# Fitting an antibody Fv to a Nif11 domain protein

The surface this Fv covers is mostly helical. It is formed by one segment from the first half of the target and another near its C-terminus, plus a few adjoining loop residues. The target is a Nif11 domain-containing protein from Spirochaetota, or possibly one domain of it.

Target sequence: MNNAKDFITKIQTDSSFRISLYEYDKKNDLFDFLKESGYSFTEIELENTLNQMLTRCQYQEIGEQLETIKIWWNMLLM

Starting Fv: VH: EVQLVESGGGLVQPGGSLRLSCAASGFTISNYVIHWVRQAPGKGLEWVASIYVSDGDTYYADSVKGRFTISADTSKNTAYLQMNSLRAEDTAVYYCARTKPLFGILVPQYWGQGTLVTVSS VL: DIQMTQSPSSLSASVGDRVTITCRASQSIDNYLAWYQQKPGKAPKLLIYSASFLRSGVPSRFSGSRSGTDFTLTISSLQPEDFATYYCQQDYQTYPYTFGQGTKVEIK

The two are predicted to dock like this:
């Protein structure tokens, strides 16, 4: 089973995967897709992993990618 | 559920003014782009204006620039299109629509039902 | 501005037919192209975004593809509910994000 870091890394490295996530408006629908796609992690684990990766990031372009993922994630509840 | 509901359309004389509203529900407009797209009777779709609600940046089609103003009021979760100096060619159904401005995608995903504006003597 | 030229302007087809609609951009727009379906008296519905990505809830008989500046919407087996007008729209870089003029799909 892939963890939260595996998911975030997939978003960063696979543009087709990233674009396919655009259609989700609700976290429940996203988590249904993630379970079917072989991912296993909680909302809290994802949030903690994102924050950790942002804190440790040394490159501007990677940090910008992670900020975009965080914005996307937070919009799913709205 | 995500909804956009347009209102304020009607019959107006050339040179007149009209203000359209786009009331959003099921989401908060603050981080979205709101668009107005119009369709003249029997014609195709024409983009009119957009507002990036987060920073207030606005964009207009050349055909309406200087006459129309797009705005948003986050406290009312509503976008507006102020239309001044109306012309017969502005006659159309006006749709509002929204985009999440993420991942390089800028096309609207959710549309309202439209409101008819008729500019006629 | 980027012009989007749709062809054909209209077509007649029977249920079960394979239908293709083409949209040509006046310059390179990468994959920044969407397809919409519109029925009379209704708002457009987004079918496909980024040239080939099917929106959730859209039937799998719809697909999109790109060859250079030519984009194709395909309906593999036309259904009664697919008789409508179809529009492309580019969303490349800067405003305006222009639409094609539309393609009306009618019953034969």

Every structure and effect described here comes from computational prediction, not measurement. Numbering runs sequentially along each chain, with binder residues marked VH or VL. Each candidate is compared with its parent, the best design at that point.

## Candidate 1: VH K100P/Q109Y

The predicted binding outcome for VH K100P/Q109Y, relative to the starting Fv, is a loss. Both mutations lie in CDR-H3, where proline removes a positive charge and restricts the backbone, while tyrosine puts a ring in place of an amide. Neither Fv can be placed reliably on the target, so contacts cannot explain the result.

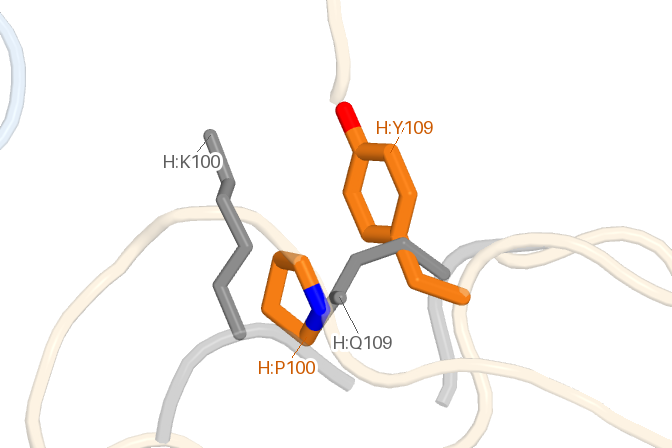
VH K100P/Q109Y, with the old binder laid onto the new pose; old side chains are gray, new ones orange and target residues blue, though none is close enough to draw here. The close-ups each come from a single predicted structure, whose polar contacts are dashed; some don't hold up in repeat predictions, and the text doesn't count them.

## Candidate 2: VL S50P/L54V

In silico, the affinity of VL S50P/L54V declines relative to the parent. Proline and β-branched valine both narrow the backbone's options, which might distort CDR-L2. That is only a guess, since the binding mode is uncertain before and after. The starting Fv remains the parent.

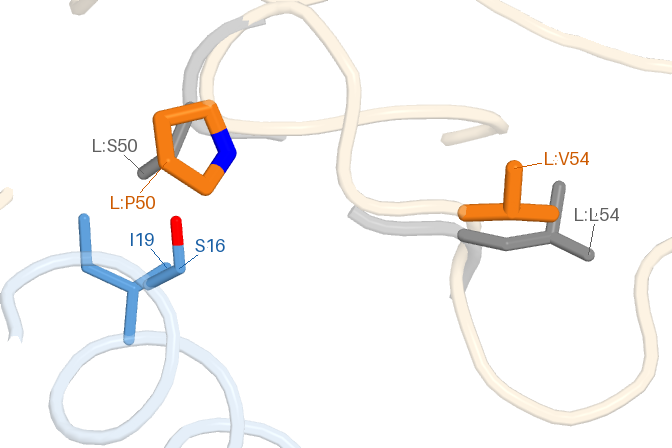
VL S50P/L54V near target S16 and I19, with the old binder laid onto the new pose.

## Candidate 3: VL F53Y/Y97F

Per the model, VL F53Y/Y97F probably lowers affinity. It adds a hydroxyl to a ring in CDR-L2 and removes one from a ring in CDR-L3. There is still no dependable complex to interpret, and both mutations are dropped.

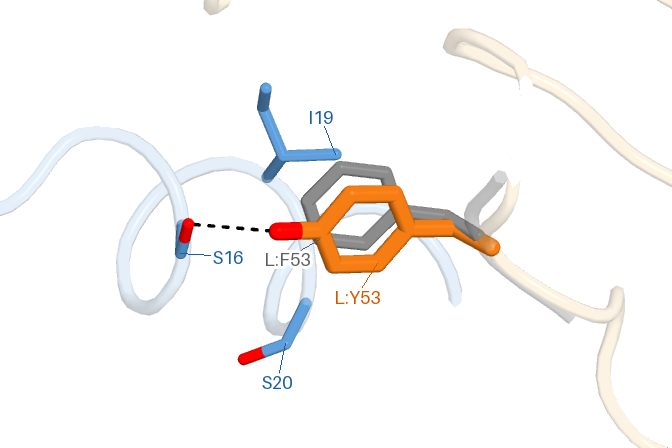
VL F53Y beside target S16, I19 and S20.

## Candidate 4: VH L106N/VL Y32K

With VH L106N/VL Y32K, the Fv is expected to bind better. It now settles into a defined position, yet neither VH N106 in CDR-H3 nor VL K32 in CDR-L1 consistently touches the target.

Replacing leucine and tyrosine with more polar side chains may help indirectly, through loop shape or better solvation. The contacts do not reveal which mutation matters. Both go forward in the new parent.

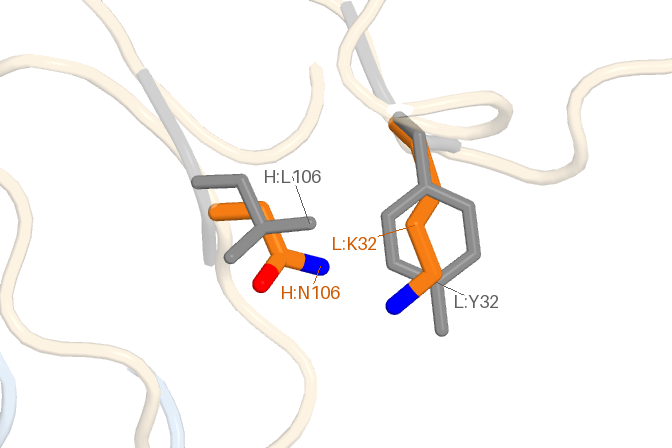
VH L106N/VL Y32K, with no target residue close enough to draw.

## Candidate 5: VH R98K

For this binder, VH R98K is predicted to be roughly binding-neutral. The arginine, at the base of CDR-H3, forms a salt bridge with target D25. The shorter lysine keeps the charge but makes no lasting target contact.

Meanwhile, VH Q109 gains a hydrogen bond to target Y22. That may offset the missing bridge, or the bridge may contribute little. The parent keeps its arginine.

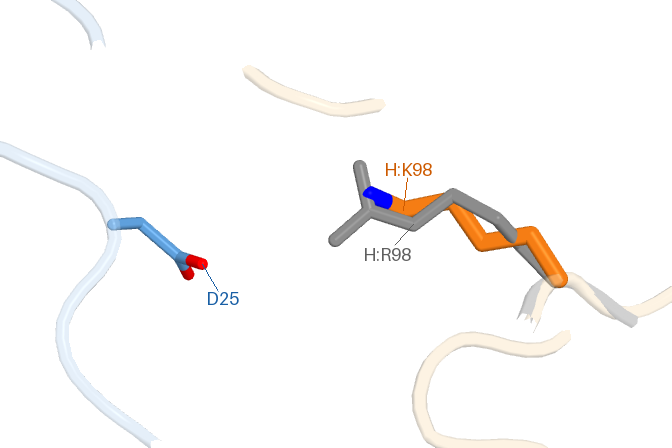
VH R98K with target D25.

## Candidate 6: VH F103H

Against the parent, the computed binding outcome for VH F103H is a large loss. This CDR-H3 phenylalanine rests against target R18, Y22, T68 and W72, spanning both helical segments. With histidine, the Fv no longer has a convincing placement.

Histidine is also aromatic, but it is smaller and its ring nitrogens are costly to bury without hydrogen-bond partners. The site probably needs a nonpolar ring, and phenylalanine stays.

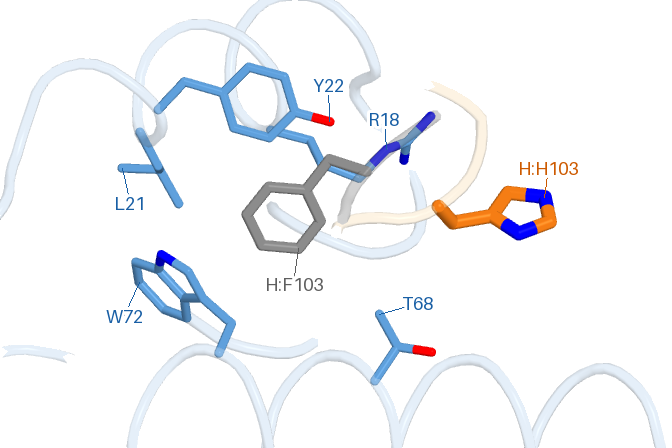
VH F103H among target R18, L21, Y22, T68 and W72.

## Candidate 7: VH N31G/T99S

In silico, VH N31G/T99S improves affinity greatly over the parent. The mutated residues' own contacts hardly explain it. In CDR-H1, VH N31 lies against target M75, which glycine only grazes. In CDR-H3, VH residue 99 just brushes target Y22 as either threonine or serine.

The gains appear further along CDR-H3. VH L102 now packs against target Y22, the VH V107 backbone hydrogen-bonds to that tyrosine, and VH Q109 hydrogen-bonds to its backbone. Plausibly, trimming side chains lets the loop close around the tyrosine, although this pair alone cannot show which mutation is responsible. Both join the parent.

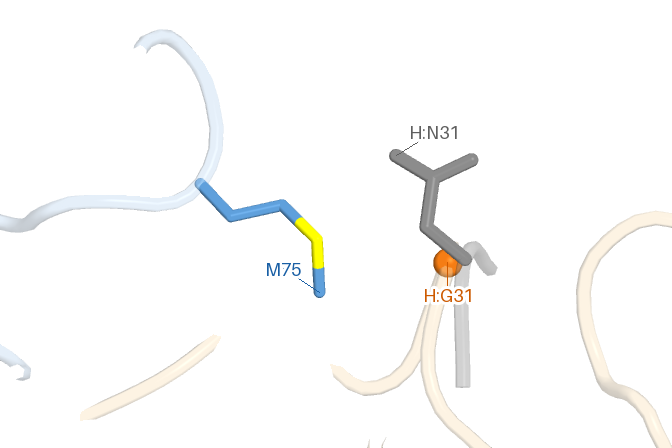
VH N31G beside target M75.

## Candidate 8: VH Q109R/VL F53Y

According to the model, VH Q109R/VL F53Y probably lowers affinity sharply. In the parent, VH Q109 lies against target Y22 and hydrogen-bonds to its backbone, while VL F53 covers target S16, I19 and S20. The mutant has no reliable binding mode.

Arginine may be too long to reproduce the glutamine's bond, and the added hydroxyl may sit poorly against the helix. The effects cannot be separated, and neither mutation is kept.

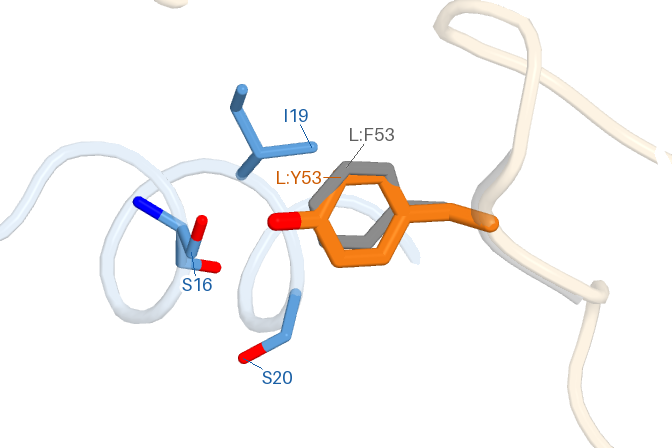
VL F53Y near target S16, I19 and S20, with the variant laid onto the earlier design's pose.

## Candidate 9: VH K100L/VL L54R

If VH K100L/VL L54R is made, the Fv is expected to bind far worse. VH K100 forms a salt bridge with target D25, hydrogen-bonds to the backbone of target Y22 and Y24, and lies along target Y22 and M75. Leucine retains only the bond from its own backbone to target Y22 and the packing against target M75.

VL residue 54 skims target E23 either way. The missing ammonium group, which suits both an aspartate and backbone carbonyls, is therefore the likelier cause, though it is not tested alone. The parent is unchanged.

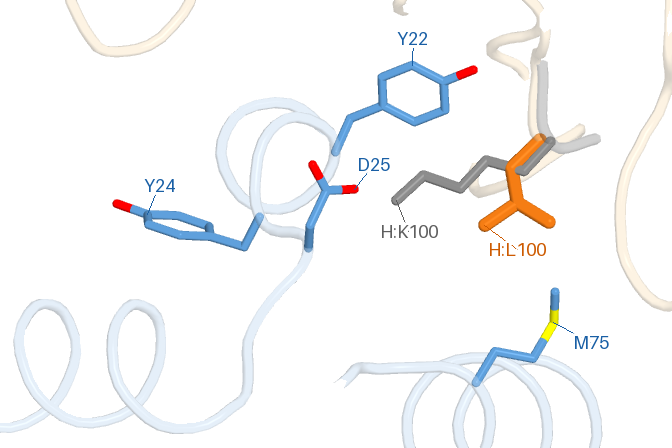
VH K100L with target Y22, Y24, D25 and M75.

## Candidate 10: VH V107M/Q109L

For this Fv, VH V107M/Q109L strongly hinders predicted binding. VH residue 107 loses its backbone hydrogen bond to target Y22, leaving only a glancing contact. VH L109 sits against target Y22 and E23, but its side chain cannot make the glutamine's hydrogen bond.

The neighbors shift too. VH L102 and VL Y49 lose their packing against target Y22 as VH F103 gains it, VL Y49 hydrogen-bonds to target E23, and VL S50 meets target I19. These new contacts apparently cannot replace the parent's arrangement around the tyrosine, and the pair is dropped.

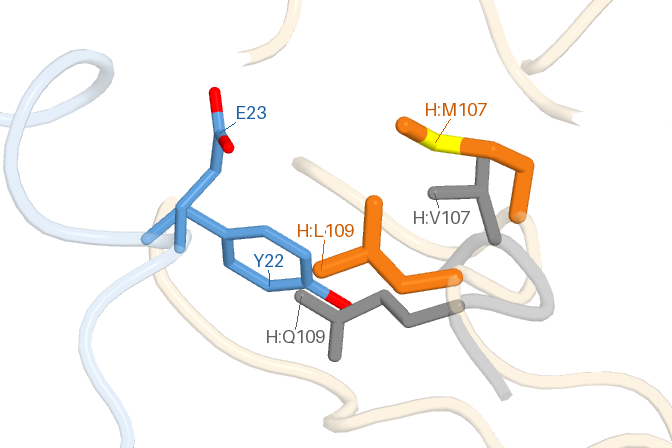
VH V107M/Q109L with target Y22 and E23.

## Candidate 11: VH L102I

The modelled binding outcome for VH L102I, compared with the parent, is a gain. Leucine at this CDR-H3 position contacts target Y22 and W72. Isoleucine keeps both and also reaches target T68 and I71, while the adjacent VH F103 picks up target I11.

The two side chains are isomers, so the benefit probably comes from shape. Branching nearer the backbone seems to fit this helical surface more closely. This candidate becomes the parent.

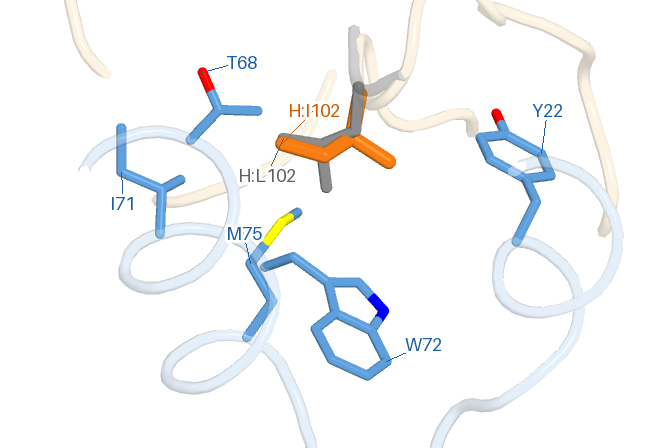
VH L102I among target Y22, T68, I71, W72 and M75.

## Candidate 12: VH K100P/VL F53Y

Computed affinity for VH K100P/VL F53Y falls far below the parent's, and the Fv's placement becomes uncertain. Proline cannot supply the lysine's salt bridge to target D25 or its side-chain bonds to the backbone of target Y22 and Y24, and it may bend CDR-H3. VL F53Y also alters the ring covering target S16, I19 and S20, so either mutation could contribute. Neither goes forward.

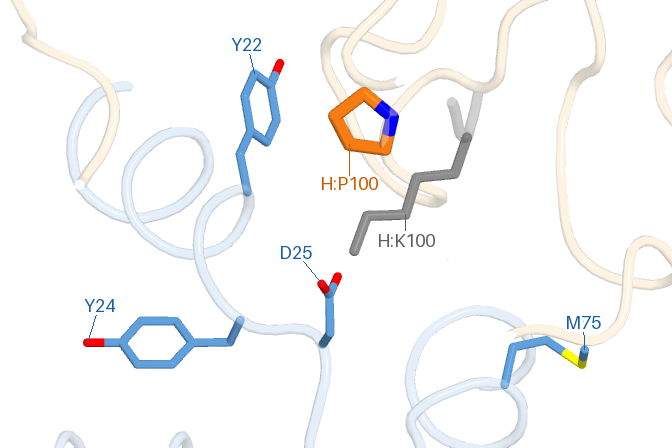
VH K100P with target Y22, Y24, D25 and M75.

## Candidate 13: VH S99F/VL N31D

The model suggests that VH S99F/VL N31D greatly lowers affinity. VH residue 99 still only brushes target Y22, and VL residue 31 in CDR-L1 loses a faint contact with target I19.

Such small contact changes do not account for the drop. Phenylalanine might crowd the base of CDR-H3, or the new negative charge might be unfavorable. The parent stays.

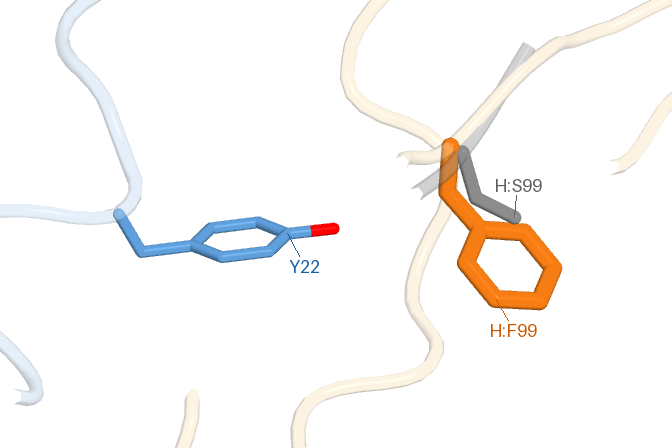
VH S99F near target Y22.

## Candidate 14: VH S99T

If VH S99T restores the starting threonine, the Fv is predicted to bind far worse. The residue's own contact with target Y22 stays marginal. However, VH V107 and VH Q109 both lose their hydrogen bonds to that tyrosine, with the valine merely resting against it instead.

Those same bonds appear in candidate 7, so this single reversal supports a real role for serine in that gain. Threonine's extra methyl group probably nudges the loop out of position, and crowding would fit the phenylalanine result too. Serine is retained.

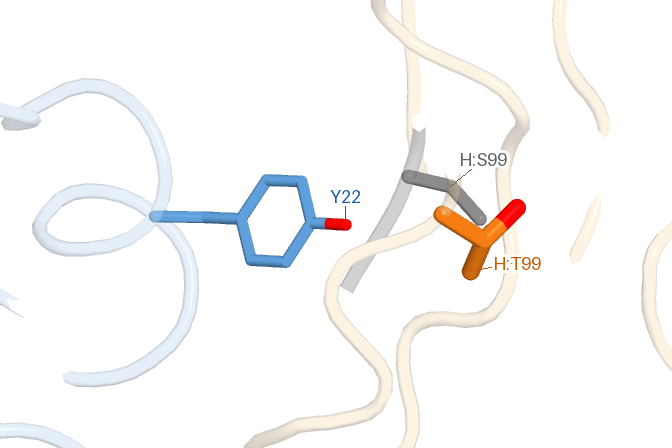
VH S99T near target Y22.

## Candidate 15: VL F53N

In this binder, VL F53N hinders modelled binding. Phenylalanine lies across target S16, I19 and S20, whereas asparagine only just reaches target I19 and S20. A small polar amide presumably cannot cover this helix face as a broad nonpolar ring does. The parent keeps phenylalanine.

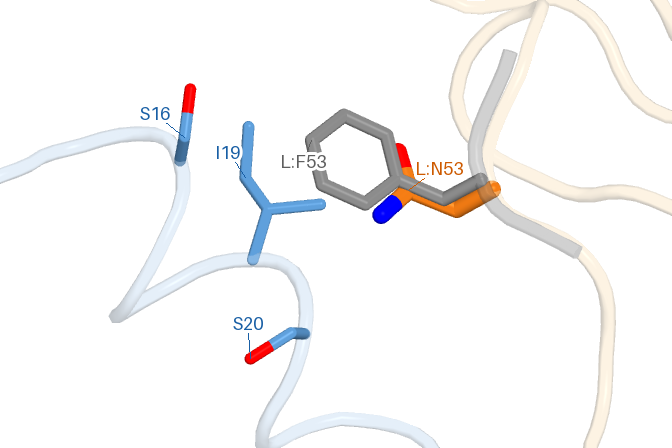
VL F53N beside target S16, I19 and S20.

## Candidate 16: VH K100I/VL R55D

The predicted binding outcome for VH K100I/VL R55D is a large loss against the parent, with no trustworthy complex remaining. Isoleucine cannot make the lysine's polar contacts with target D25 and the nearby backbone. In CDR-L2, VL R55 lightly touches target E23, so an aspartate there could add repulsion. Both mutations remove positive charge near acidic target residues, a plausible shared cause, and neither is kept.

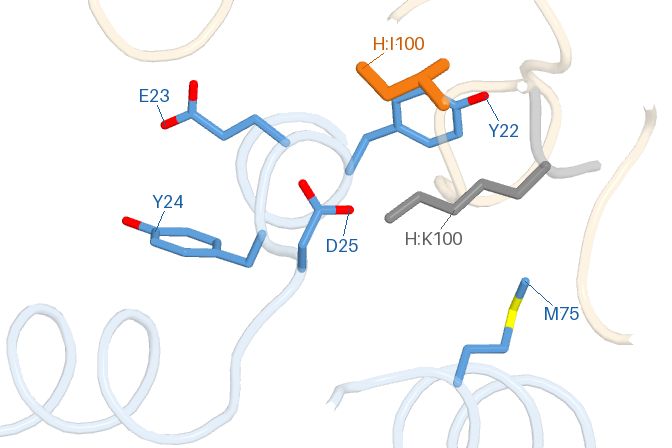
VH K100I near target Y22, E23, Y24, D25 and M75, with the variant laid onto the earlier design's pose.

## The resulting design

The best design is candidate 11, carrying VH N31G/T99S/L102I/L106N and VL Y32K. It is predicted to bind far better than the starting Fv, with a confidently modelled interface.

Final Fv: VH: EVQLVESGGGLVQPGGSLRLSCAASGFTISGYVIHWVRQAPGKGLEWVASIYVSDGDTYYADSVKGRFTISADTSKNTAYLQMNSLRAEDTAVYYCARSKPIFGINVPQYWGQGTLVTVSS VL: DIQMTQSPSSLSASVGDRVTITCRASQSIDNKLAWYQQKPGKAPKLLIYSASFLRSGVPSRFSGSRSGTDFTLTISSLQPEDFATYYCQQDYQTYPYTFGQGTKVEIK

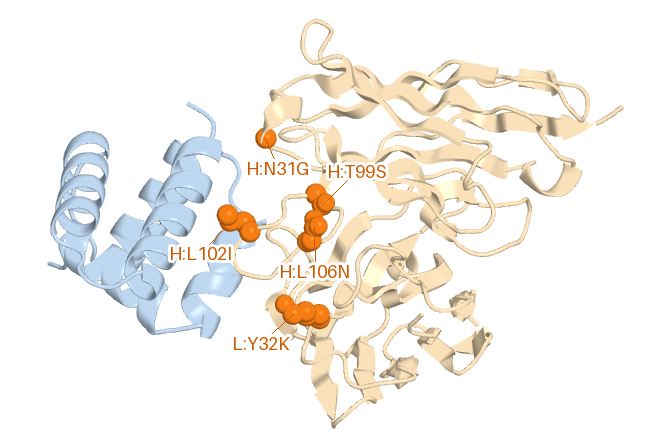
The whole final complex, with the target pale blue, the binder pale orange and side chains that differ from the start as orange spheres.

## What this target wants from a binder

The predictions favor a CDR-H3 that surrounds target Y22, with hydrogen bonds from VH K100, VH Q109 and the VH V107 backbone, and packing from VH I102 and I105. A small serine at VH 99 appears to permit this arrangement.

On the helices, they favor well-fitted nonpolar side chains: isoleucine at VH 102 against target T68, I71 and W72, phenylalanine at VH 103 against target I11, R18, T68 and W72, and phenylalanine at VL 53 across target S16, I19 and S20. Tyrosines add packing and hydrogen bonds to the target's backbone, VH Y32 at target M75 and framework VL Y49 around target I19.

The acidic stretch calls for positive charge and hydrogen-bond donors. VH K100, R98 and Y110 engage target D25, although lysine does about as well at VH 98, and the VL S56 backbone bonds to target E23.

The predictions argue against extra bulk at VH 99 and smaller polar residues at VH 103 or VL 53. Every candidate that replaces VH K100 or Q109, or carries VL F53Y, also fares worse, but those warnings rest on paired mutations.